Designing a small helical binder for segregation and condensation protein B

A phenylalanine sits among leucine, alanine and methionine side chains on segregation and condensation protein B from Acetobacteraceae, forming a nonpolar patch with charged residues nearby. This site was the target of a 71-residue minibinder with four helices. All structures and binding outcomes here were computed, not measured.

Target sequence: MNDTEPPSARPHAERLIEAVIFASRDPVPMRTLATLLPEGEDLDAVLASLRARHEGGGIELVEAGQGMMFRTAPDLAPALRRVVEIPRRLPRAAMETLAVIAYHQPVTRAEIEEIRGVSLSQSVLDALLEADLVTPAGHREAPGRPALWATTPHFLVQFGLKSLRDLPKRSDLLVEPAGPAPADP

Starting binder: EDLAEFFKDFLENSSDFSDSDRPILSILLELFEESGDVDEVVDFLSEYDDKYLLIFYALYFKFKREKRRRR

Predicted complex (target, then binder):
């Protein structure tokens, strides 16, 4: 056949899914993307092809909060911050607290303080609440019934995570339980 | 110093990072090995995606807990 190939030779379904994800500000749910495919087409294969197409480019296709979205390539972030007005960044104490909650949830204030080694101010919790990154998640059945804290679904979207399991080695980063420490070297 | 070694071991043994993430984390490791200053590492990561800060702080607190156990 001809050496010349038109730029739009890609499958229609792939182009449609790409356009829908691009047009959306929020992650597009997998069930929504599935409705765009003809019967017999494999959504995972289409998404794999689309992800590969953007590999190494200025944007990448990611799964976040059980949906698909585009985000800018991570290595371009410093250049983008110089050109684009950047939303408010959380204070350092709030980021530290969020990391503890993300990894150890459900977790009490006292447990957060033990892990961080410093007291937890209400202003830090308020910053995380205002950003919709954490939420009360019930109470521990212990004296005082302290509130438990957990991350919200918005946390996954904001950090570009498919699920909490995308946090690296969550089980490896948990605090070890009390045990027979003298027996270990 | 010890934290840099801990972070290096974690990075080498993890399969959770994409090909686009690994160059950033490698630069981070180089910076941390040179300076040993947590604040410089945090400042560097602040120019990138916030998820790297989450990962870094999780490692940092685990390292501190393990170091405290050995006192």
């Amino acid at each position: 056949m001809n050496d010349t190939e038109p730029p739009s030779a890609r499958p229609h379904a792939e182009r449609l899914i790409e356009a829908v994800i691009f047009a959306s500000r929020d992650p597009v749910p997998m069930r929504t993307l599935a409705t765009l495919l003809p019967e017999g087409e494999d959504l995972d294969a289409v998404l794999a092809s689309l992800r590969a197409r953007h590999e190494g480019g200025g944007i990448e296709l990611v799964e976040a909060g059980q949906g698909m979205m585009f985000r800018t390539a991570p290595d371009l972030a410093p250049a983008l911050r110089r050109v684009v007005e950047i939303p408010r960044r959380l204070p350092r104490a709030a980021m530290e607290t969020l990391a503890v909650i993300a990894y150890h949830q459900p977790v009490t204030r006292a447990e957060i303080e033990e892990i961080r080694g410093v007291s937890l101010s209400q202003s830090v919790l308020d910053a995380l609440l205002e950003a919709d990154l954490v939420t009360p998640a019930g109470h521990r059945e212990a004296p005082g019934r302290p509130a438990l804290w957990a991350t919200t679904p918005h946390f996954l979207v904001q950090f570009g995570l498919k699920s909490l399991r995308d946090l690296p080695k969550r089980s490896d980063l948990l605090v070890e339980p009390a045990g027979p420490a003298p027996a270990d070297p | 110093e010890d934290l840099a070694e801990f972070f290096k071991d974690f990075l080498e043994n993890s399969s959770d990072f994409s090909d686009s993430d690994r160059p950033i984390l490698s630069i981070l490791l180089e910076l941390f090995e040179e300076s040993g200053d947590v604040d410089e590492v945090v400042d560097f990561l602040s120019e990138y995606d916030d998820k790297y800060l989450l990962i870094f702080y999780a490692l940092y607190f685990k390292f501190k807990r393990e170091k405290r156990r050995r006192r």

In the starting model, binder helix 4 lay across the patch, with its Leu54 against that phenylalanine, target Phe159. Each candidate was made by editing the running best, initially the starting binder.

The first candidate combined D39S, F61T and R69I. Binder Asp39 and Arg69 had formed salt bridges with target Arg92 and Glu176, while Phe61, in helix 4, covered target Glu96, Val100, Ile115 and Arg116. Predicted binding held about steady. Both bridges disappeared and threonine reached only target Ile115 and Arg116, but the binder shifted and made other contacts that may have compensated.

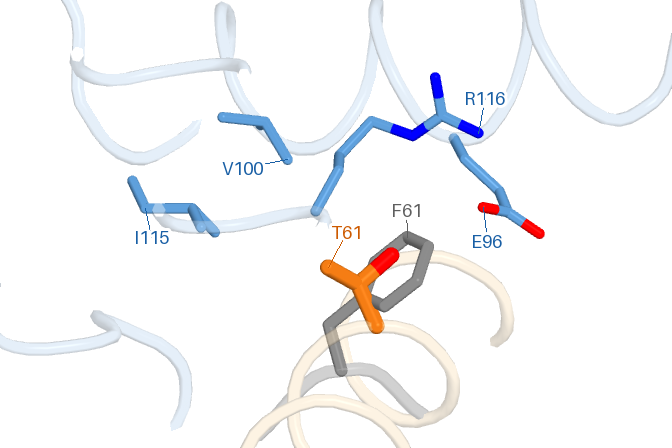
F61T beside target Glu96, Val100, Ile115 and Arg116, with the old side chain gray, the new one orange and target residues blue. Only one of the repeated predictions is pictured each time, with dashes for its possible hydrogen bonds; the discussion ignores those that don't recur across predictions.

Next, S20T replaced a helix 2 serine hydrogen-bonded to target Glu60, and F61I replaced the same phenylalanine. Modelled affinity stayed roughly level. The hydrogen bond was lost, while isoleucine still met target Glu96, Val100 and Ile115 in a shifted pose. Position 61 apparently did not require a ring. Neither candidate was kept.

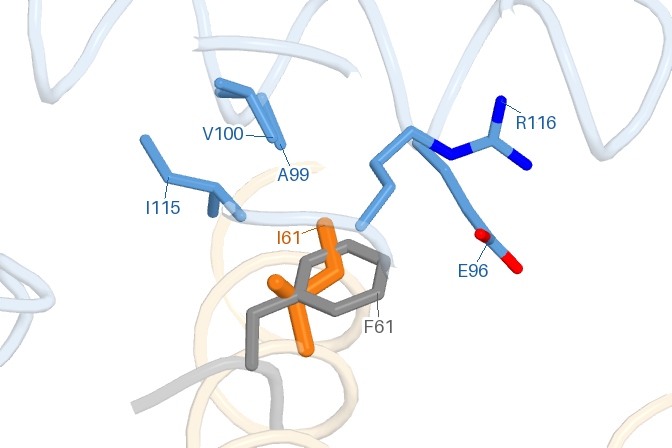
F61I with target Glu96, Val100, Ile115 and Arg116.

I24Y, L53E and Y57D changed three binder residues: Ile24 had touched target Pro74 and Asp75, Leu53 target Met95, and Tyr57 target Arg92, Met95 and Glu96. The set was predicted to underperform the running best and was dropped. The binder could not be placed reliably, so its new contacts were unknown. Putting carboxylates against nonpolar Met95 of the target may have been costly.

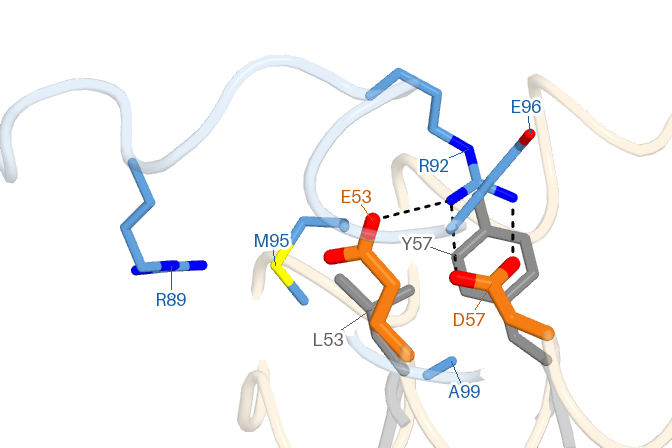
Y57D and L53E with target Arg89, Arg92, Met95 and Glu96.

F17L, L54M and R69E followed. Binder Phe17, in a loop, had rested on target Pro168, Leu54 had nestled among target Leu98, Ala99, Phe155 and Phe159, and Arg69 had paired with target Glu176. The edits yielded a binder of about equal predicted affinity and were not retained. Positions 17 and 69 lost their contacts, while methionine traded target Leu98 for Leu167, probably being flexible enough to fit the pocket.

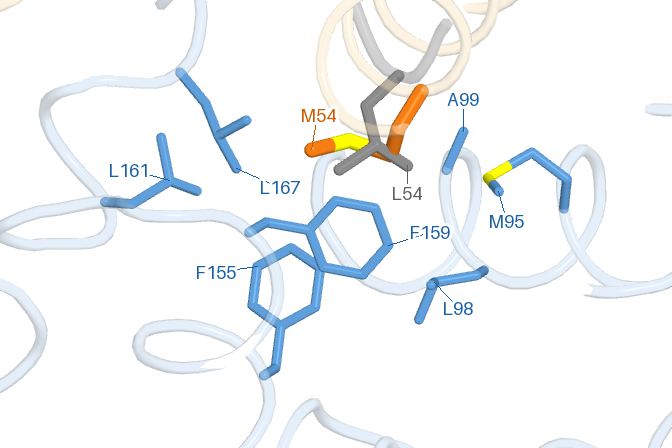
L54M among target Leu98, Ala99, Phe155, Phe159 and Leu167.

S46Q altered a helix 3 serine whose backbone hydrogen-bonded to target Arg89. It produced essentially no net change in computed binding and was left behind. Glutamine only grazed that arginine, suggesting that the longer side chain had little to offer.

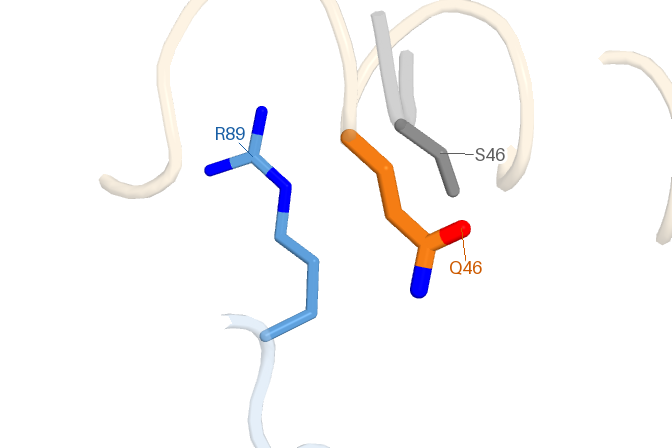
S46Q beside target Arg89.

S14Q came with R65Y. Binder Ser14, in a loop, had scarcely reached target Lys169, while Arg65, in helix 4, had formed a salt bridge with target Glu114 and touched Val175. The pair appeared to improve predicted binding and became the running best. Glutamine lay against target Lys169, and tyrosine hydrogen-bonded to target Glu114 while pressing against it and Val175. The ring may have added buried surface while preserving a polar link, though neither edit was tested alone.

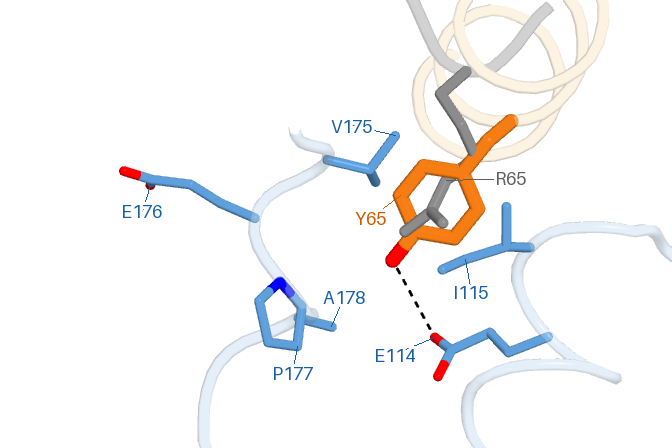
R65Y with target Glu114, Ile115 and Val175.

D9N, E47L and Y57F were applied together. Binder Asp9 had no lasting contact, Glu47 had touched target Pro78, and Tyr57 had lain on target Met95 and Glu96. The computed verdict was improved binding, and all three were carried forward. Asparagine remained unengaged, leucine kept target Pro78, and phenylalanine added packing against target Arg92. Less polar side chains plausibly suited these surfaces, since even arginine has a hydrocarbon stem, but the credit could not be divided.

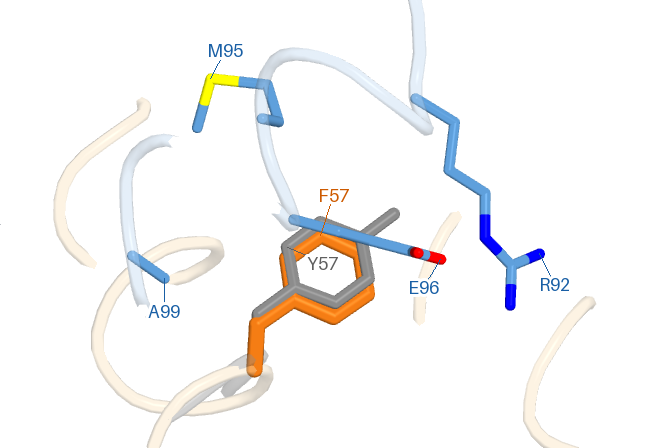
Y57F against target Arg92, Met95, Glu96 and Ala99.

L59I changed a helix 4 leucine that by then only brushed target Leu173. Predicted affinity rose, making this the running best. Isoleucine settled against that leucine, and binder Phe10 gained contact with target Asp172, although binder Lys62 lost its hydrogen bond there. Since leucine and isoleucine are isomers, the likely explanation was shape, with the branch now nearer the backbone.

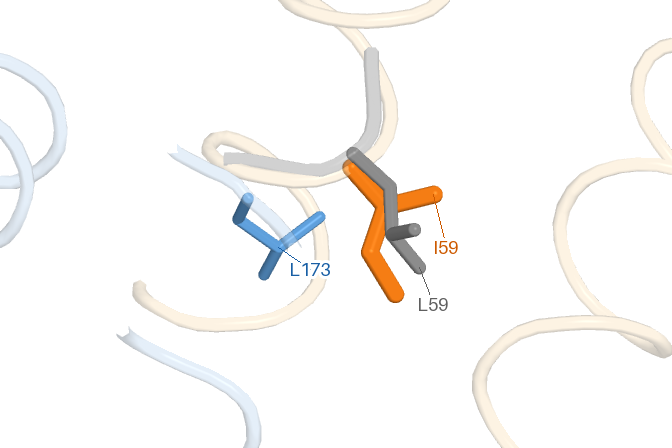
L59I beside target Leu173.

The next candidate carried F17Y, K51Y and L54I. Binder Phe17 had touched target Pro168, Lys51 had skimmed target Phe159, and Leu54 had filled the nonpolar pocket. In the prediction it fell far behind the running best. Both new tyrosines met target Pro168, the one at 51 also reaching Leu161, while isoleucine exchanged target Phe155 for Tyr103. Contacts around target Pro74 to Pro78 were lost. A changed pocket fit or the added bulk may have unsettled the interface.

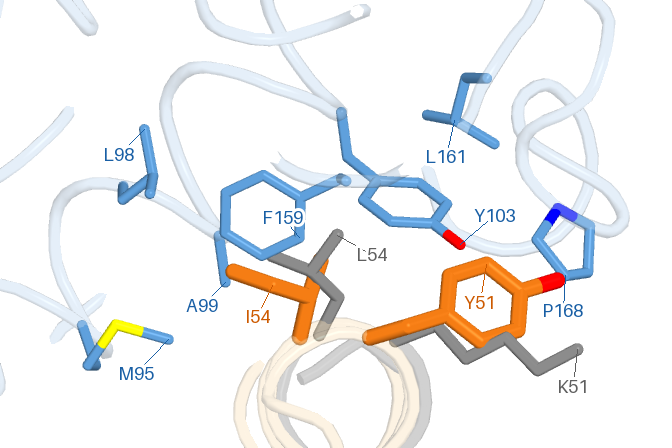
L54I and K51Y, with the old binder overlaid on the new pose, near target Tyr103, Phe159, Leu161 and Pro168.

S20N, D21Y and L54F paired another pocket edit with changes in helix 2, where binder Ser20 had contacted target Glu60 and Pro74, and Asp21 had only grazed that proline. They yielded a far looser binder in the model. Asparagine lost contact, tyrosine hydrogen-bonded to the backbone of target Asp166, and phenylalanine reached target Ala102, Tyr103 and Leu167. Hydrogen bonds to target Lys169 disappeared, so the larger side chains may have gained their contacts by displacing others.

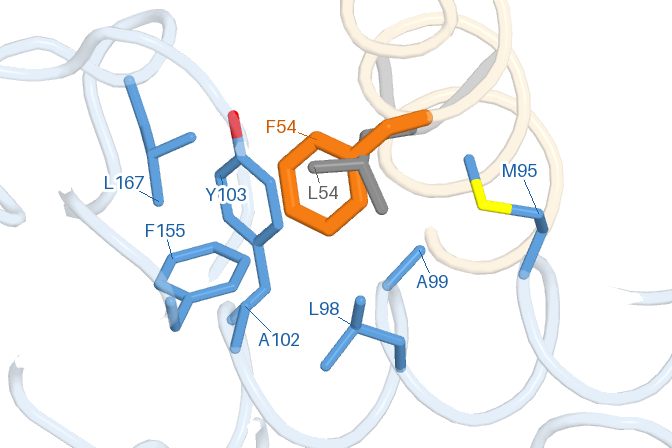
L54F among target Leu98, Ala102, Tyr103, Phe155 and Leu167.

R69N replaced an arginine near the end of helix 4 that then hydrogen-bonded to the backbone of target Glu176. It left expected binding about unchanged and was not adopted. Asparagine found no stable partner. As with the earlier isoleucine and glutamate, contact from this position seemed dispensable.

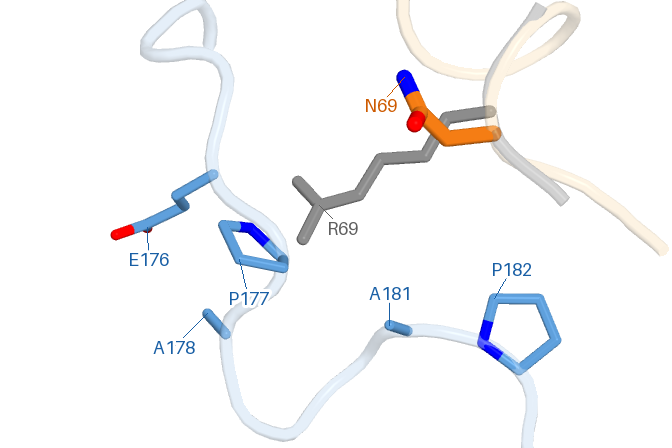
R69N near target Glu176, Pro177 and Ala178.

D50E, F57M and R68Q all lay in helix 4. Binder Asp50 had formed a salt bridge with target Arg89 and touched Met95 and Phe159, Phe57 had covered target Arg92, Met95 and Glu96, and Arg68 had hydrogen-bonded to the target backbone at Glu114 and Ile115. The set appeared to impair predicted binding severely. Glutamate kept only target Phe159, methionine met target Glu96 and Ala99, and glutamine disengaged. Any of these changes could have mattered; notably, keeping the charge at 50 did not keep the salt bridge.

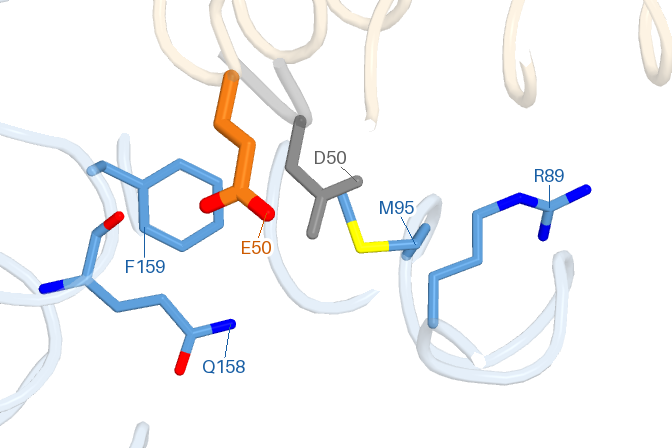
D50E with target Arg89, Met95, Gln158 and Phe159.

I59K replaced the isoleucine lying against target Leu173. Computed binding worsened greatly. Lysine still touched that leucine, but the binder shifted, and its Phe10 and Asn13 lost their target contacts. A charged group was probably hard to accommodate at this nonpolar spot.

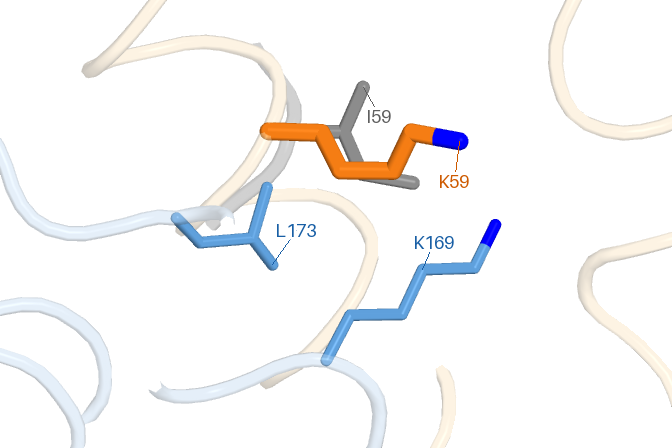
I59K near target Lys169 and Leu173.

D39F, L53I and L54M edited the binder's salt-bridge partner for target Arg92, a leucine on target Met95, and the pocket leucine. Predicted affinity fell sharply. Phenylalanine lay against the arginine without pairing with its charge, isoleucine kept target Met95, and methionine lost target Phe155. Because L54M had been tolerated in an earlier combination, as had losing the bridge, the cause may have been the new ring, the branching at 53 or the edits acting together.

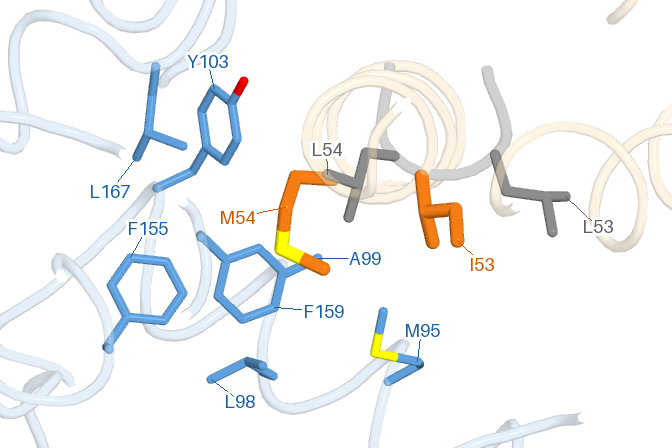
L54M and L53I with target Met95, Leu98, Phe155 and Phe159.

Q14V and Y48Q changed two binder loops. Gln14 by then made only glancing contact with target Lys169, while Tyr48 lay on target Asp75 and Pro78 and made a backbone hydrogen bond to target Arg89. The pair underperformed the running best in predicted binding. Valine made no lasting contact, and the new glutamine had only a backbone hydrogen bond to target Arg81. Loss of the ring's packing was a plausible cause.

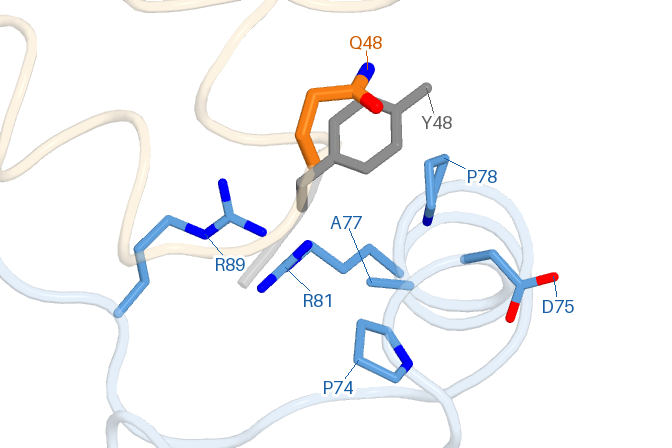
Y48Q with target Asp75, Pro78, Arg81 and Arg89.

V42Q and Y65H came next. Binder Val42, in helix 3, had touched target Arg92, while Tyr65 had lain on target Glu114 and Val175 and hydrogen-bonded to the target backbone at Glu176 and Ala178. The edits yielded a much weaker predicted binder. Glutamine still met the arginine, but histidine retained only target Val175 and Glu176. The smaller ring may have failed to span the site, though the polar residue at 42 could also have contributed.

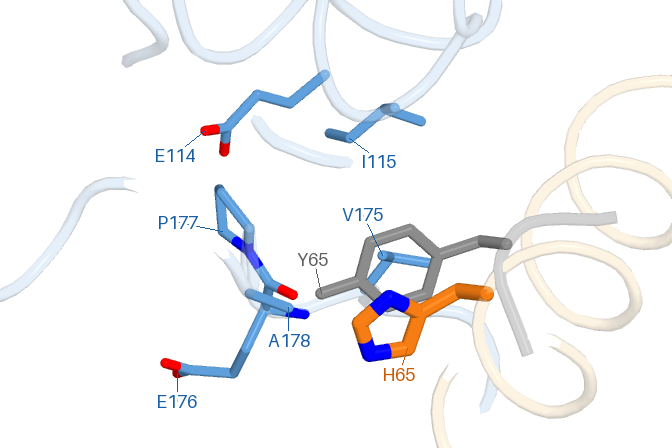
Y65H with target Glu114, Val175, Glu176 and Ala178.

D49P was introduced into the running best, unchanged since L59I. Binder Asp49, in the loop just before helix 4, had formed a salt bridge with target Arg71. The edit produced a gain in modelled binding and was kept. Proline gave up the bridge and rested against target Pro74. That nonpolar contact, perhaps with a stiffer entry into the helix, may have outweighed the charge pair.

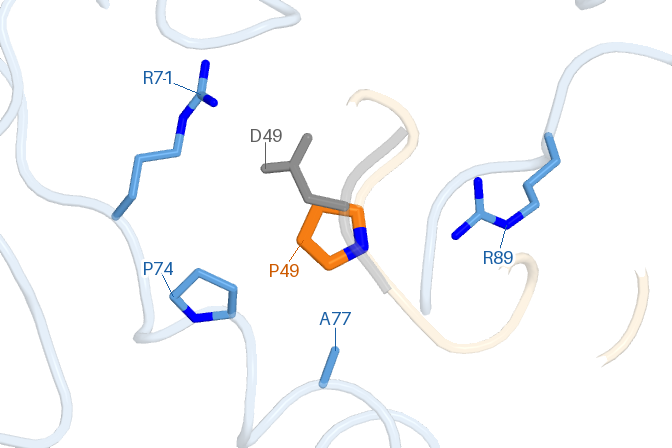
D49P with target Arg71, Pro74 and Ala77.

E1S changed the binder's first residue, which had no persistent target contact. It appeared to have no real effect on predicted binding and was not kept. Serine was equally unengaged, presumably too distant to matter.

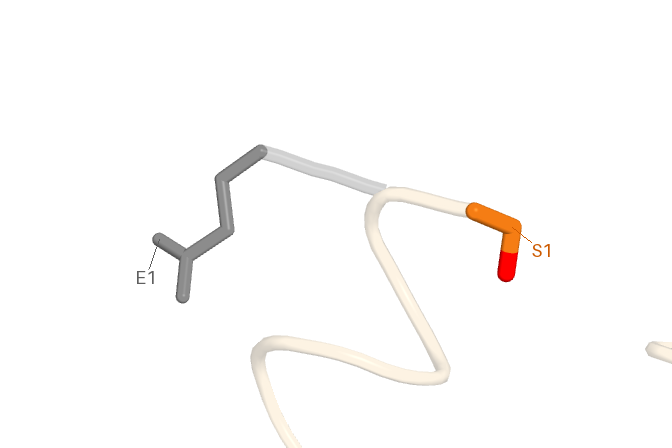
E1S, with the old binder overlaid on the new pose and no target residue near enough to draw.

The best design overall was the D49P candidate, which also carried D9N, S14Q, E47L, Y57F, L59I and R65Y. It was predicted to bind far better than the start, with a confidently modelled interface.

Final binder: EDLAEFFKNFLENQSDFSDSDRPILSILLELFEESGDVDEVVDFLSLYPDKYLLIFFAIYFKFKYEKRRRR

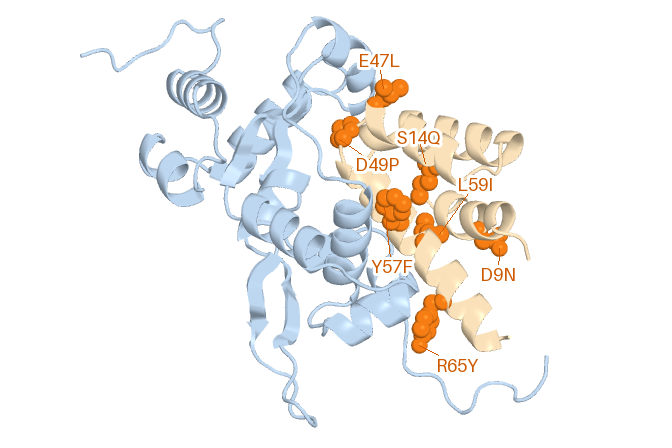
The whole final complex, with the target pale blue, the binder pale orange and side chains that differ from the start as orange spheres.

For this target, the predictions favored a largely nonpolar face on binder helix 4: leucine at 54 in the pocket around target Phe155 and Phe159, phenylalanine at 57 over target Arg92 and Met95, and isoleucine at 59 against target Leu173. Around that face, they favored binder Asp50 paired with target Arg89, binder Tyr65 spanning target Glu114 and Val175, and binder Arg68 reaching the target backbone. Just before the helix, binder Leu47, Tyr48 and Pro49 supplied nonpolar surface for target Pro74 and Pro78. Of these preferences, only those at 49 and 59 were isolated by single edits.

Binder positions 1, 46, 61 and 69 tolerated the replacements tried. The predictions disfavored lysine at 59, along with combinations that put acids at 53 and 57, placed isoleucine or phenylalanine at 54, lengthened the acid at 50, or gave up the tyrosine at 48 or 65.